Biochemist: The target is riboflavin synthase from Aeropyrum pernix: MGKCVGVADTTFARVDMGSVAEEVLRRRLPGYRIVRHTVPGIKDLPGAAKRILSMGCEGVITLGWVGRREADKLSYLAASVGLIMVEVLTGKIVIDVTVHEDEAEAPEELAAIAVDRARKHAENLAALIREGPEALVKHAGMGLRQGYPDAGPIK

The starting minibinder is: SREELERAVQVFEKRYGELKVAAEKLAEAEGDDSDATPEQTRRAIQNAVSAYQKLIGAAGNFLNVFAN

Structure prediction before any mutation:
């Protein structure tokens, strides 16, 4: 089987983050087949990730959306545990992207956050696949949030 | 052993499926069109929390088997 990389997203998400991730991966990983699975909700992402990686894909980005209800929060917690289990069981790269509806009040701002986060994490996935585990060593200790500026380094 | 690890994974997967069902029932109780009483919603929350606790227990057991 040829080289592949996975994208798992949901119909519950209110922004098409999967297409954003595909665009990045297509550009950064020429020659890779992109396997995309769309599932009903964030709690279904660990199953999708496992199926994609079981096909022999080298890594997967999961793109989850968390609503405001208690059920949505619980589903997020479950998905987090499930994705960690997938990563441990497979030893393969799982990039967990989650957007919470309460991150912004304005729909336009929330959409911008979602697109930007999906793009940046897809870049990180591609880098890890192309360059191996050393890809992000140069950024260690810099206080980045998911690869991008945030709190910054203490020393 | 591999057999112990496979059993631990199967238990985790079962608990995860049970949690998915509990989360779906809670979402139904929380819905705008729901006929659920406050008591029924509270029970749905309790059931979902119980399912999550069992899932965490299964994850812990897996990690214990995996480490040995």

Structural biologist: All the structures and binding effects here are computed predictions, not laboratory measurements.

Biochemist: Does Y to W at binder position 16 favour or disfavour binding?

Structural biologist: It's predicted to disfavour binding. Y16, on helix 1, hydrogen-bonds to the target's K43 backbone and rests against K43, P46 and A78. Tryptophan yields no reliable placement, perhaps because it is bulkier and lacks the hydroxyl. The start remains the incumbent.

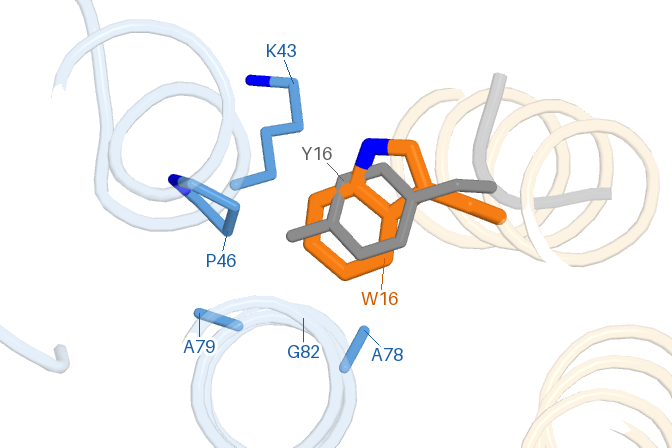
Y to W at position 16, with the old side chain gray, the new one orange, and target residues including K43, P46 and A78 blue. In every panel, a dashed line is a polar contact in that particular model; the discussion ignores those that don't recur across predictions.

Biochemist: Is binding lost with F to L at position 66?

Structural biologist: Yes, predicted binding declines. F66, on helix 2, touches the target's V88. The shorter leucine may not reach, though its modelled placement is uncertain. F66 stays.

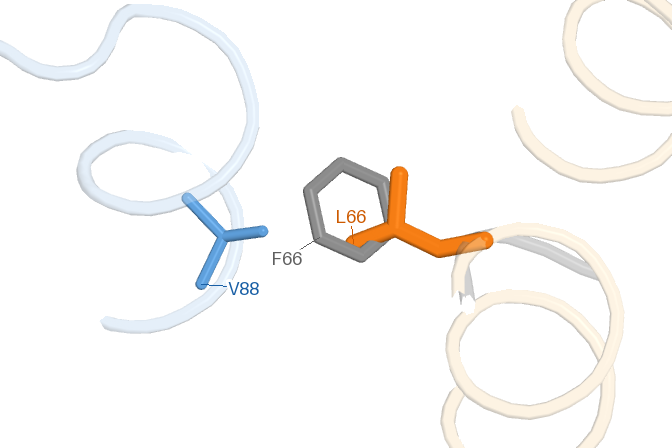
F to L at position 66, beside target V88.

Biochemist: What's Y to L at position 52 likely to do to binding?

Structural biologist: Likely enhance it greatly. On helix 2, tyrosine meets the target's L74 and L77, whereas leucine meets L77 and A78. A compact, nonpolar side chain probably fits this greasy patch better. This candidate becomes the incumbent.

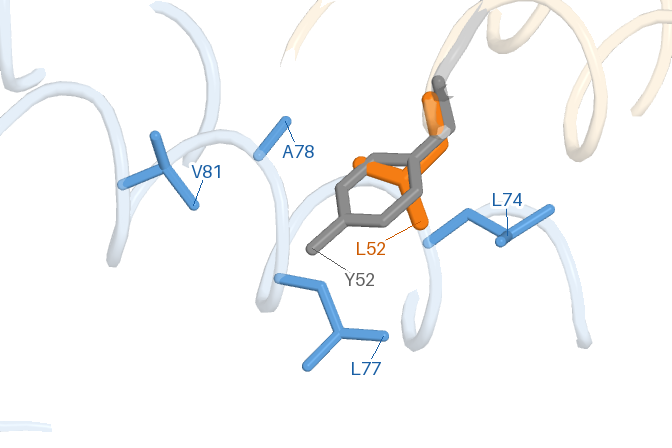
Y to L at position 52, near target L74, L77 and A78.

Biochemist: Sort E to D at position 30: stronger binder, weaker binder, or no change.

Structural biologist: A much weaker predicted binder, so E30 stays. From helix 1, it lies against the target's R69 and E70 and hydrogen-bonds to the backbone of E70 and A71. Aspartate gives no dependable structure; being a carbon shorter, it may miss that backbone.

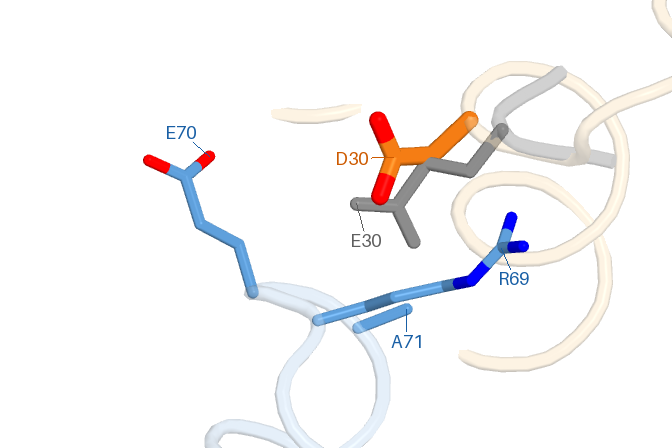
E to D at position 30, with target R69, E70 and A71.

Biochemist: Can the candidate with L to V at position 52 out-bind the incumbent?

Structural biologist: No, it's predicted to fall far short, and L52 is kept. Valine may be too short to reach the target's L77 and A78 as leucine does, but the modelled complex is too uncertain to tell.

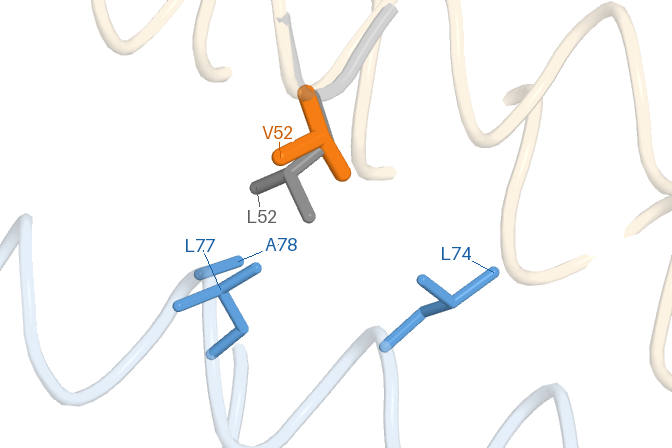
L to V at position 52, facing target L74, L77 and A78.

Biochemist: Do E to D at position 24 and I to Y at position 45 together favour or disfavour binding?

Structural biologist: They favour predicted binding, and both carry forward. On helix 1, D24 keeps the salt bridge to target K43 but loses glutamate's packing. On helix 2, I45 only grazes target E70, while Y45 lies against E70 and L74.

Elsewhere, binder A23 meets target K43, and target R69 trades a salt bridge with binder D32 for a backbone hydrogen bond involving binder A27. The larger ring may help, but neither mutation is tried alone.

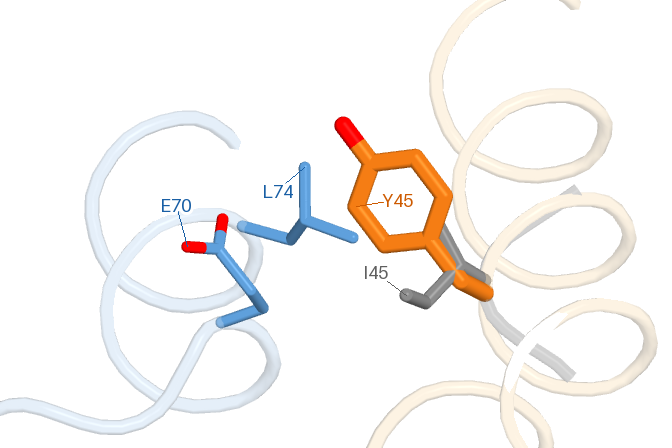
I to Y at position 45, with target E70 and L74.

Biochemist: Is binding lost with F to V at position 62?

Structural biologist: No, it's predicted to be roughly preserved. F62, on helix 2, covers the target's M85, V88 and L89. Valine gives up V88, and binder F12 leaves target G82. In possible compensation, binder A59 and L63 reach M85, and binder F66 reaches L89. The incumbent stands.

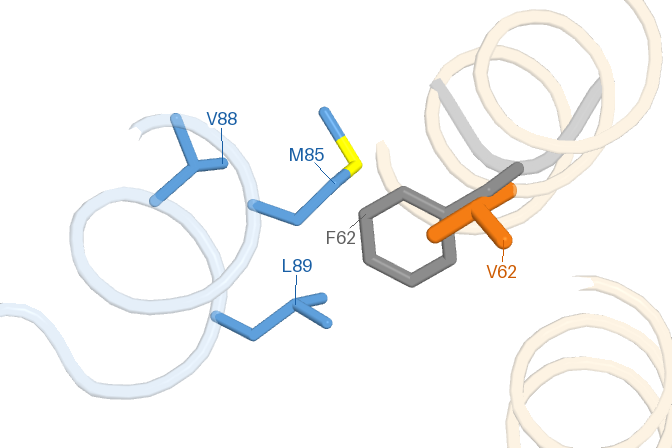
F to V at position 62, near target M85, V88 and L89.

Biochemist: What's L to Y at position 52 likely to do now?

Structural biologist: Likely diminish binding, so leucine stays. Both touch the target's L77 and A78. Binder I56 gains target V81, while binder A27 loses its hydrogen bond to target R69. The local contacts don't explain the decline, but it agrees with the earlier comparison.

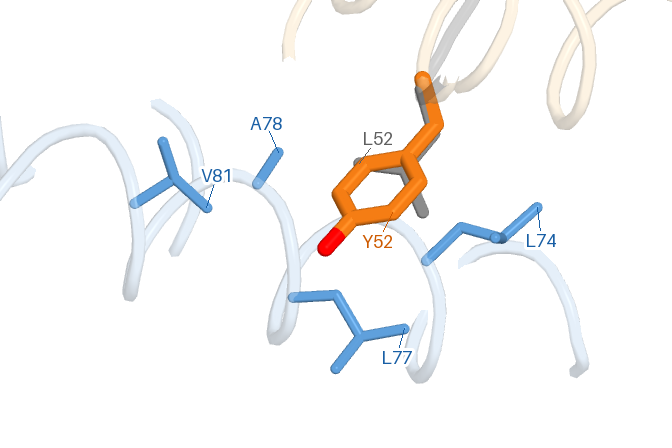
L to Y at position 52, beside target L77, A78 and V81.

Biochemist: Sort L to A at position 52 plus F to Q at position 62: stronger, weaker, or unchanged.

Structural biologist: Far weaker in the prediction, and neither is kept. No trustworthy arrangement emerges. Alanine presumably uncovers the target's L77 and A78, while glutamine brings a polar group to its M85, V88 and L89. Their effects can't be separated.

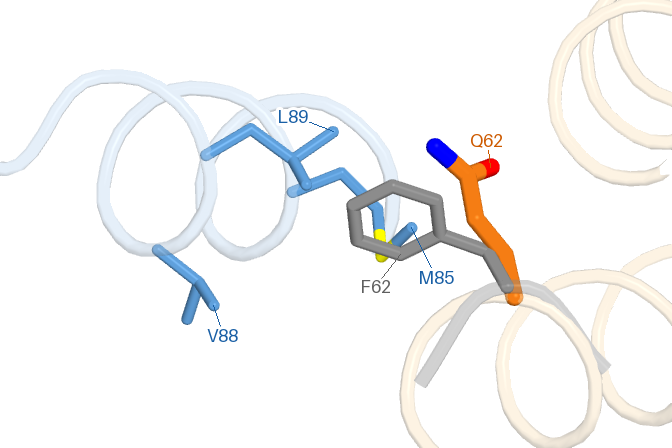
F to Q at position 62, with target M85, V88 and L89.

Biochemist: Can the candidate with L to W at position 55 out-bind the incumbent?

Structural biologist: No, its computed binding falls far short. L55, on helix 2, sits against the target's small A78. Tryptophan may crowd that close approach, although the binder can't be placed with confidence. L55 remains.

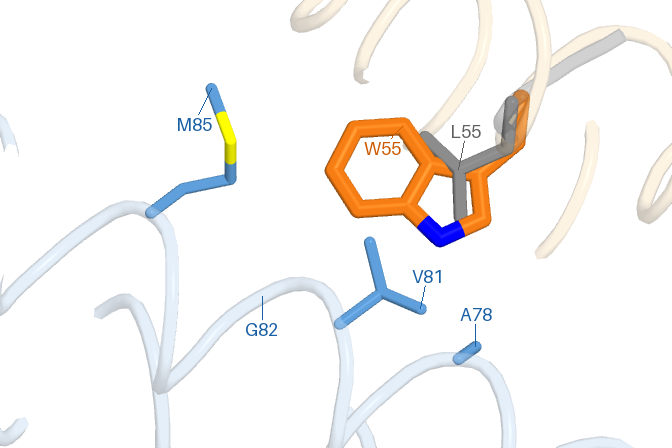
L to W at position 55, near target A78, V81, G82 and M85.

Biochemist: Does L to F at position 19 favour or disfavour binding?

Structural biologist: It favours modelled binding and joins the incumbent. On helix 1, leucine touches the target's A78, whereas phenylalanine spans L74, S75 and A78, plausibly burying more of that helix. Target R69 also regains its salt bridge with binder D32 and loses its bond to binder A27.

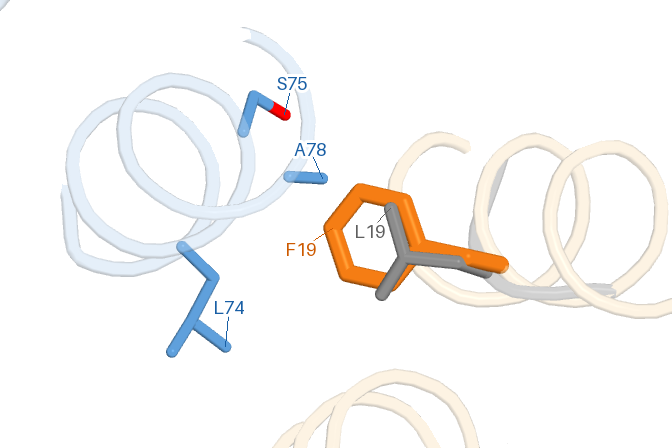
L to F at position 19, facing target L74, S75 and A78.

Biochemist: Is binding lost with Y to N at position 16?

Structural biologist: Yes, it's expected to decline, so Y16 stays. Asparagine makes no lasting contact, giving up the target's K43, P46 and A78. Other contacts shift, and binder E13 and D32 lose their salt bridges. Together with tryptophan's result, this suggests the site suits tyrosine's particular reach and hydroxyl.

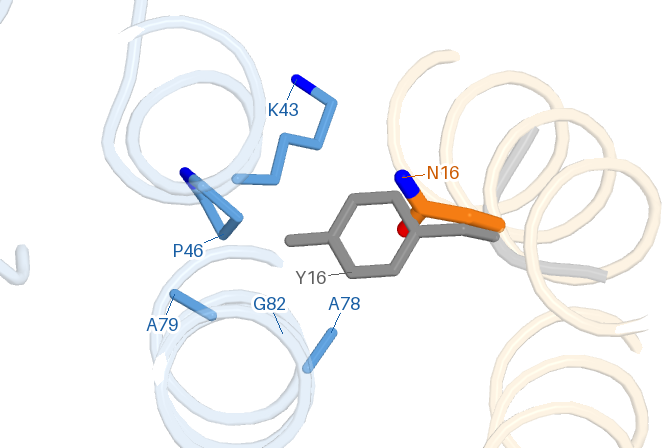
Y to N at position 16, with target K43, P46 and A78.

Biochemist: What are G to Q at position 31 and L to W at position 52 likely to do?

Structural biologist: Likely diminish binding, and both are dropped. Either residue at loop position 31 only brushes target R69. In the current incumbent L52 contacts the target's L74, L77 and A78, and tryptophan loses L74. That fits a preference for leucine, though replacing a flexible glycine could also matter.

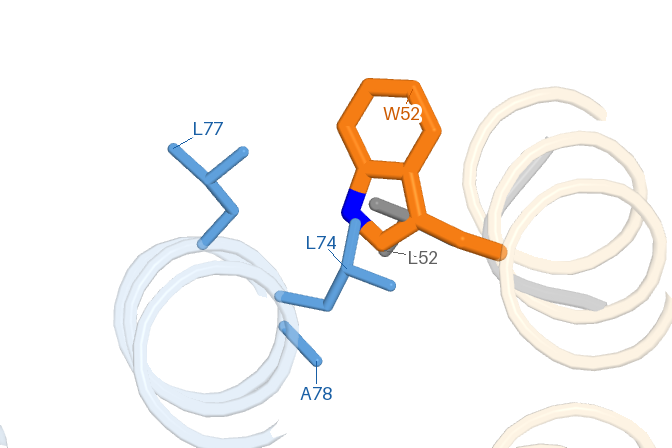
L to W at position 52, beside target L74, L77 and A78.

Biochemist: Sort E to T at position 13: stronger, weaker, or unchanged.

Structural biologist: Essentially unchanged in predicted binding. E13, on helix 1, forms a salt bridge with target K50, while threonine has no stable partner. The bridge seems dispensable, but the incumbent keeps E13.

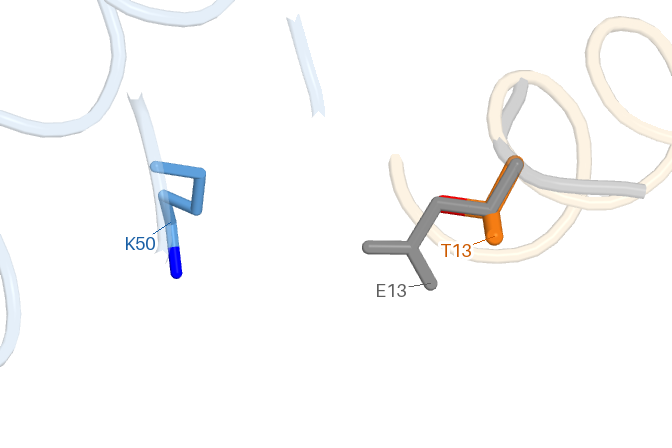
E to T at position 13, near target K50.

Biochemist: Can the candidate with F to M at position 12 and E to Q at position 13 out-bind the incumbent?

Structural biologist: No, it falls short in the prediction and is set aside. F12, on helix 1, covers the target's V81, G82 and M85; methionine retains only M85. Q13 loses the bridge to target K50, and binder V9 and D32 lose contacts too. Since threonine is tolerated at 13, the missing ring is the likelier cause, though it isn't isolated.

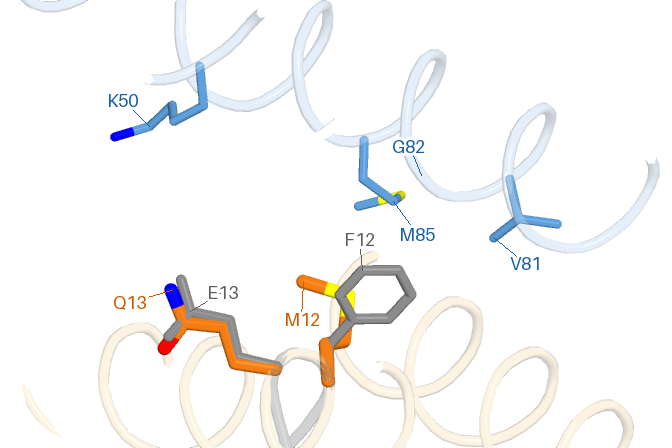
F to M at position 12 and E to Q at position 13, with target K50, V81, G82 and M85.

Biochemist: Does K to Y at position 20 favour or disfavour binding?

Structural biologist: It's predicted to do neither, so K20 stays. Both side chains reach from helix 1 to lean on target K43. Tyrosine replaces the salt bridge to target D44 with a hydrogen bond and packing, apparently an even trade.

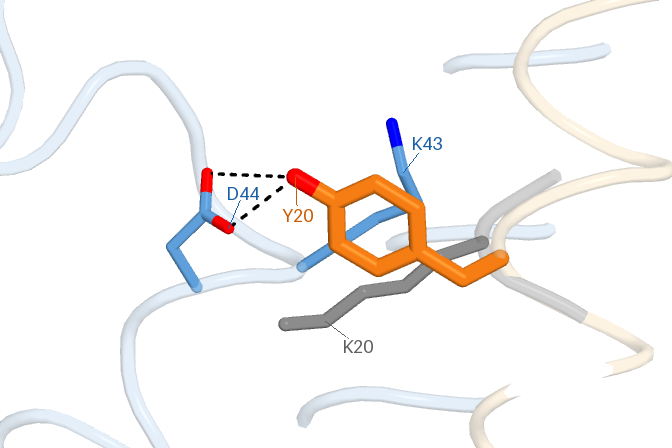
K to Y at position 20, beside target K43 and D44.

Biochemist: Which candidate is best overall?

Structural biologist: The one carrying F19, D24, Y45 and L52, predicted to bind far better than the start: SREELERAVQVFEKRYGEFKVAADKLAEAEGDDSDATPEQTRRAYQNAVSALQKLIGAAGNFLNVFAN

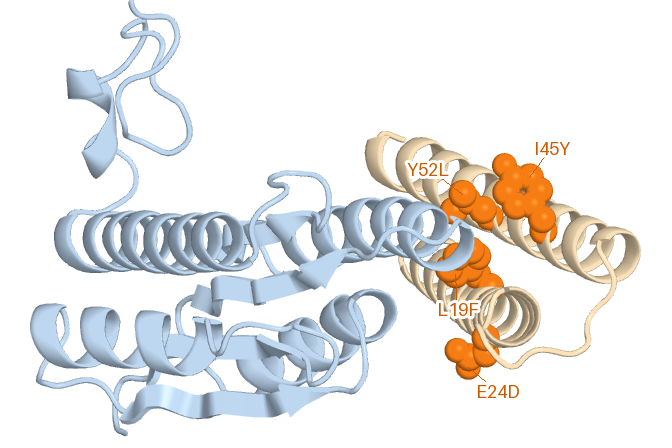
The final complex, with the target pale blue, the binder pale orange, and side chains that differ from the start as orange spheres.

Biochemist: So what does this target want from a binder?

Structural biologist: The predictions favour well-fitted nonpolar side chains along the target's helical surface from L74 to L89. On the binder, that means leucine at 52 and 55, and phenylalanine at 19, 66 and probably 12, while 62 accepts phenylalanine or valine. They also favour Y16 and E30, which hydrogen-bond to the target's backbone, and D24 with Y45, supported only as a pair. The salt bridges from binder positions 13 and 20 appear replaceable.

They argue against shortening E30, swapping Y16 for tryptophan or asparagine, putting tryptophan at 55, or giving 52 a smaller or aromatic side chain.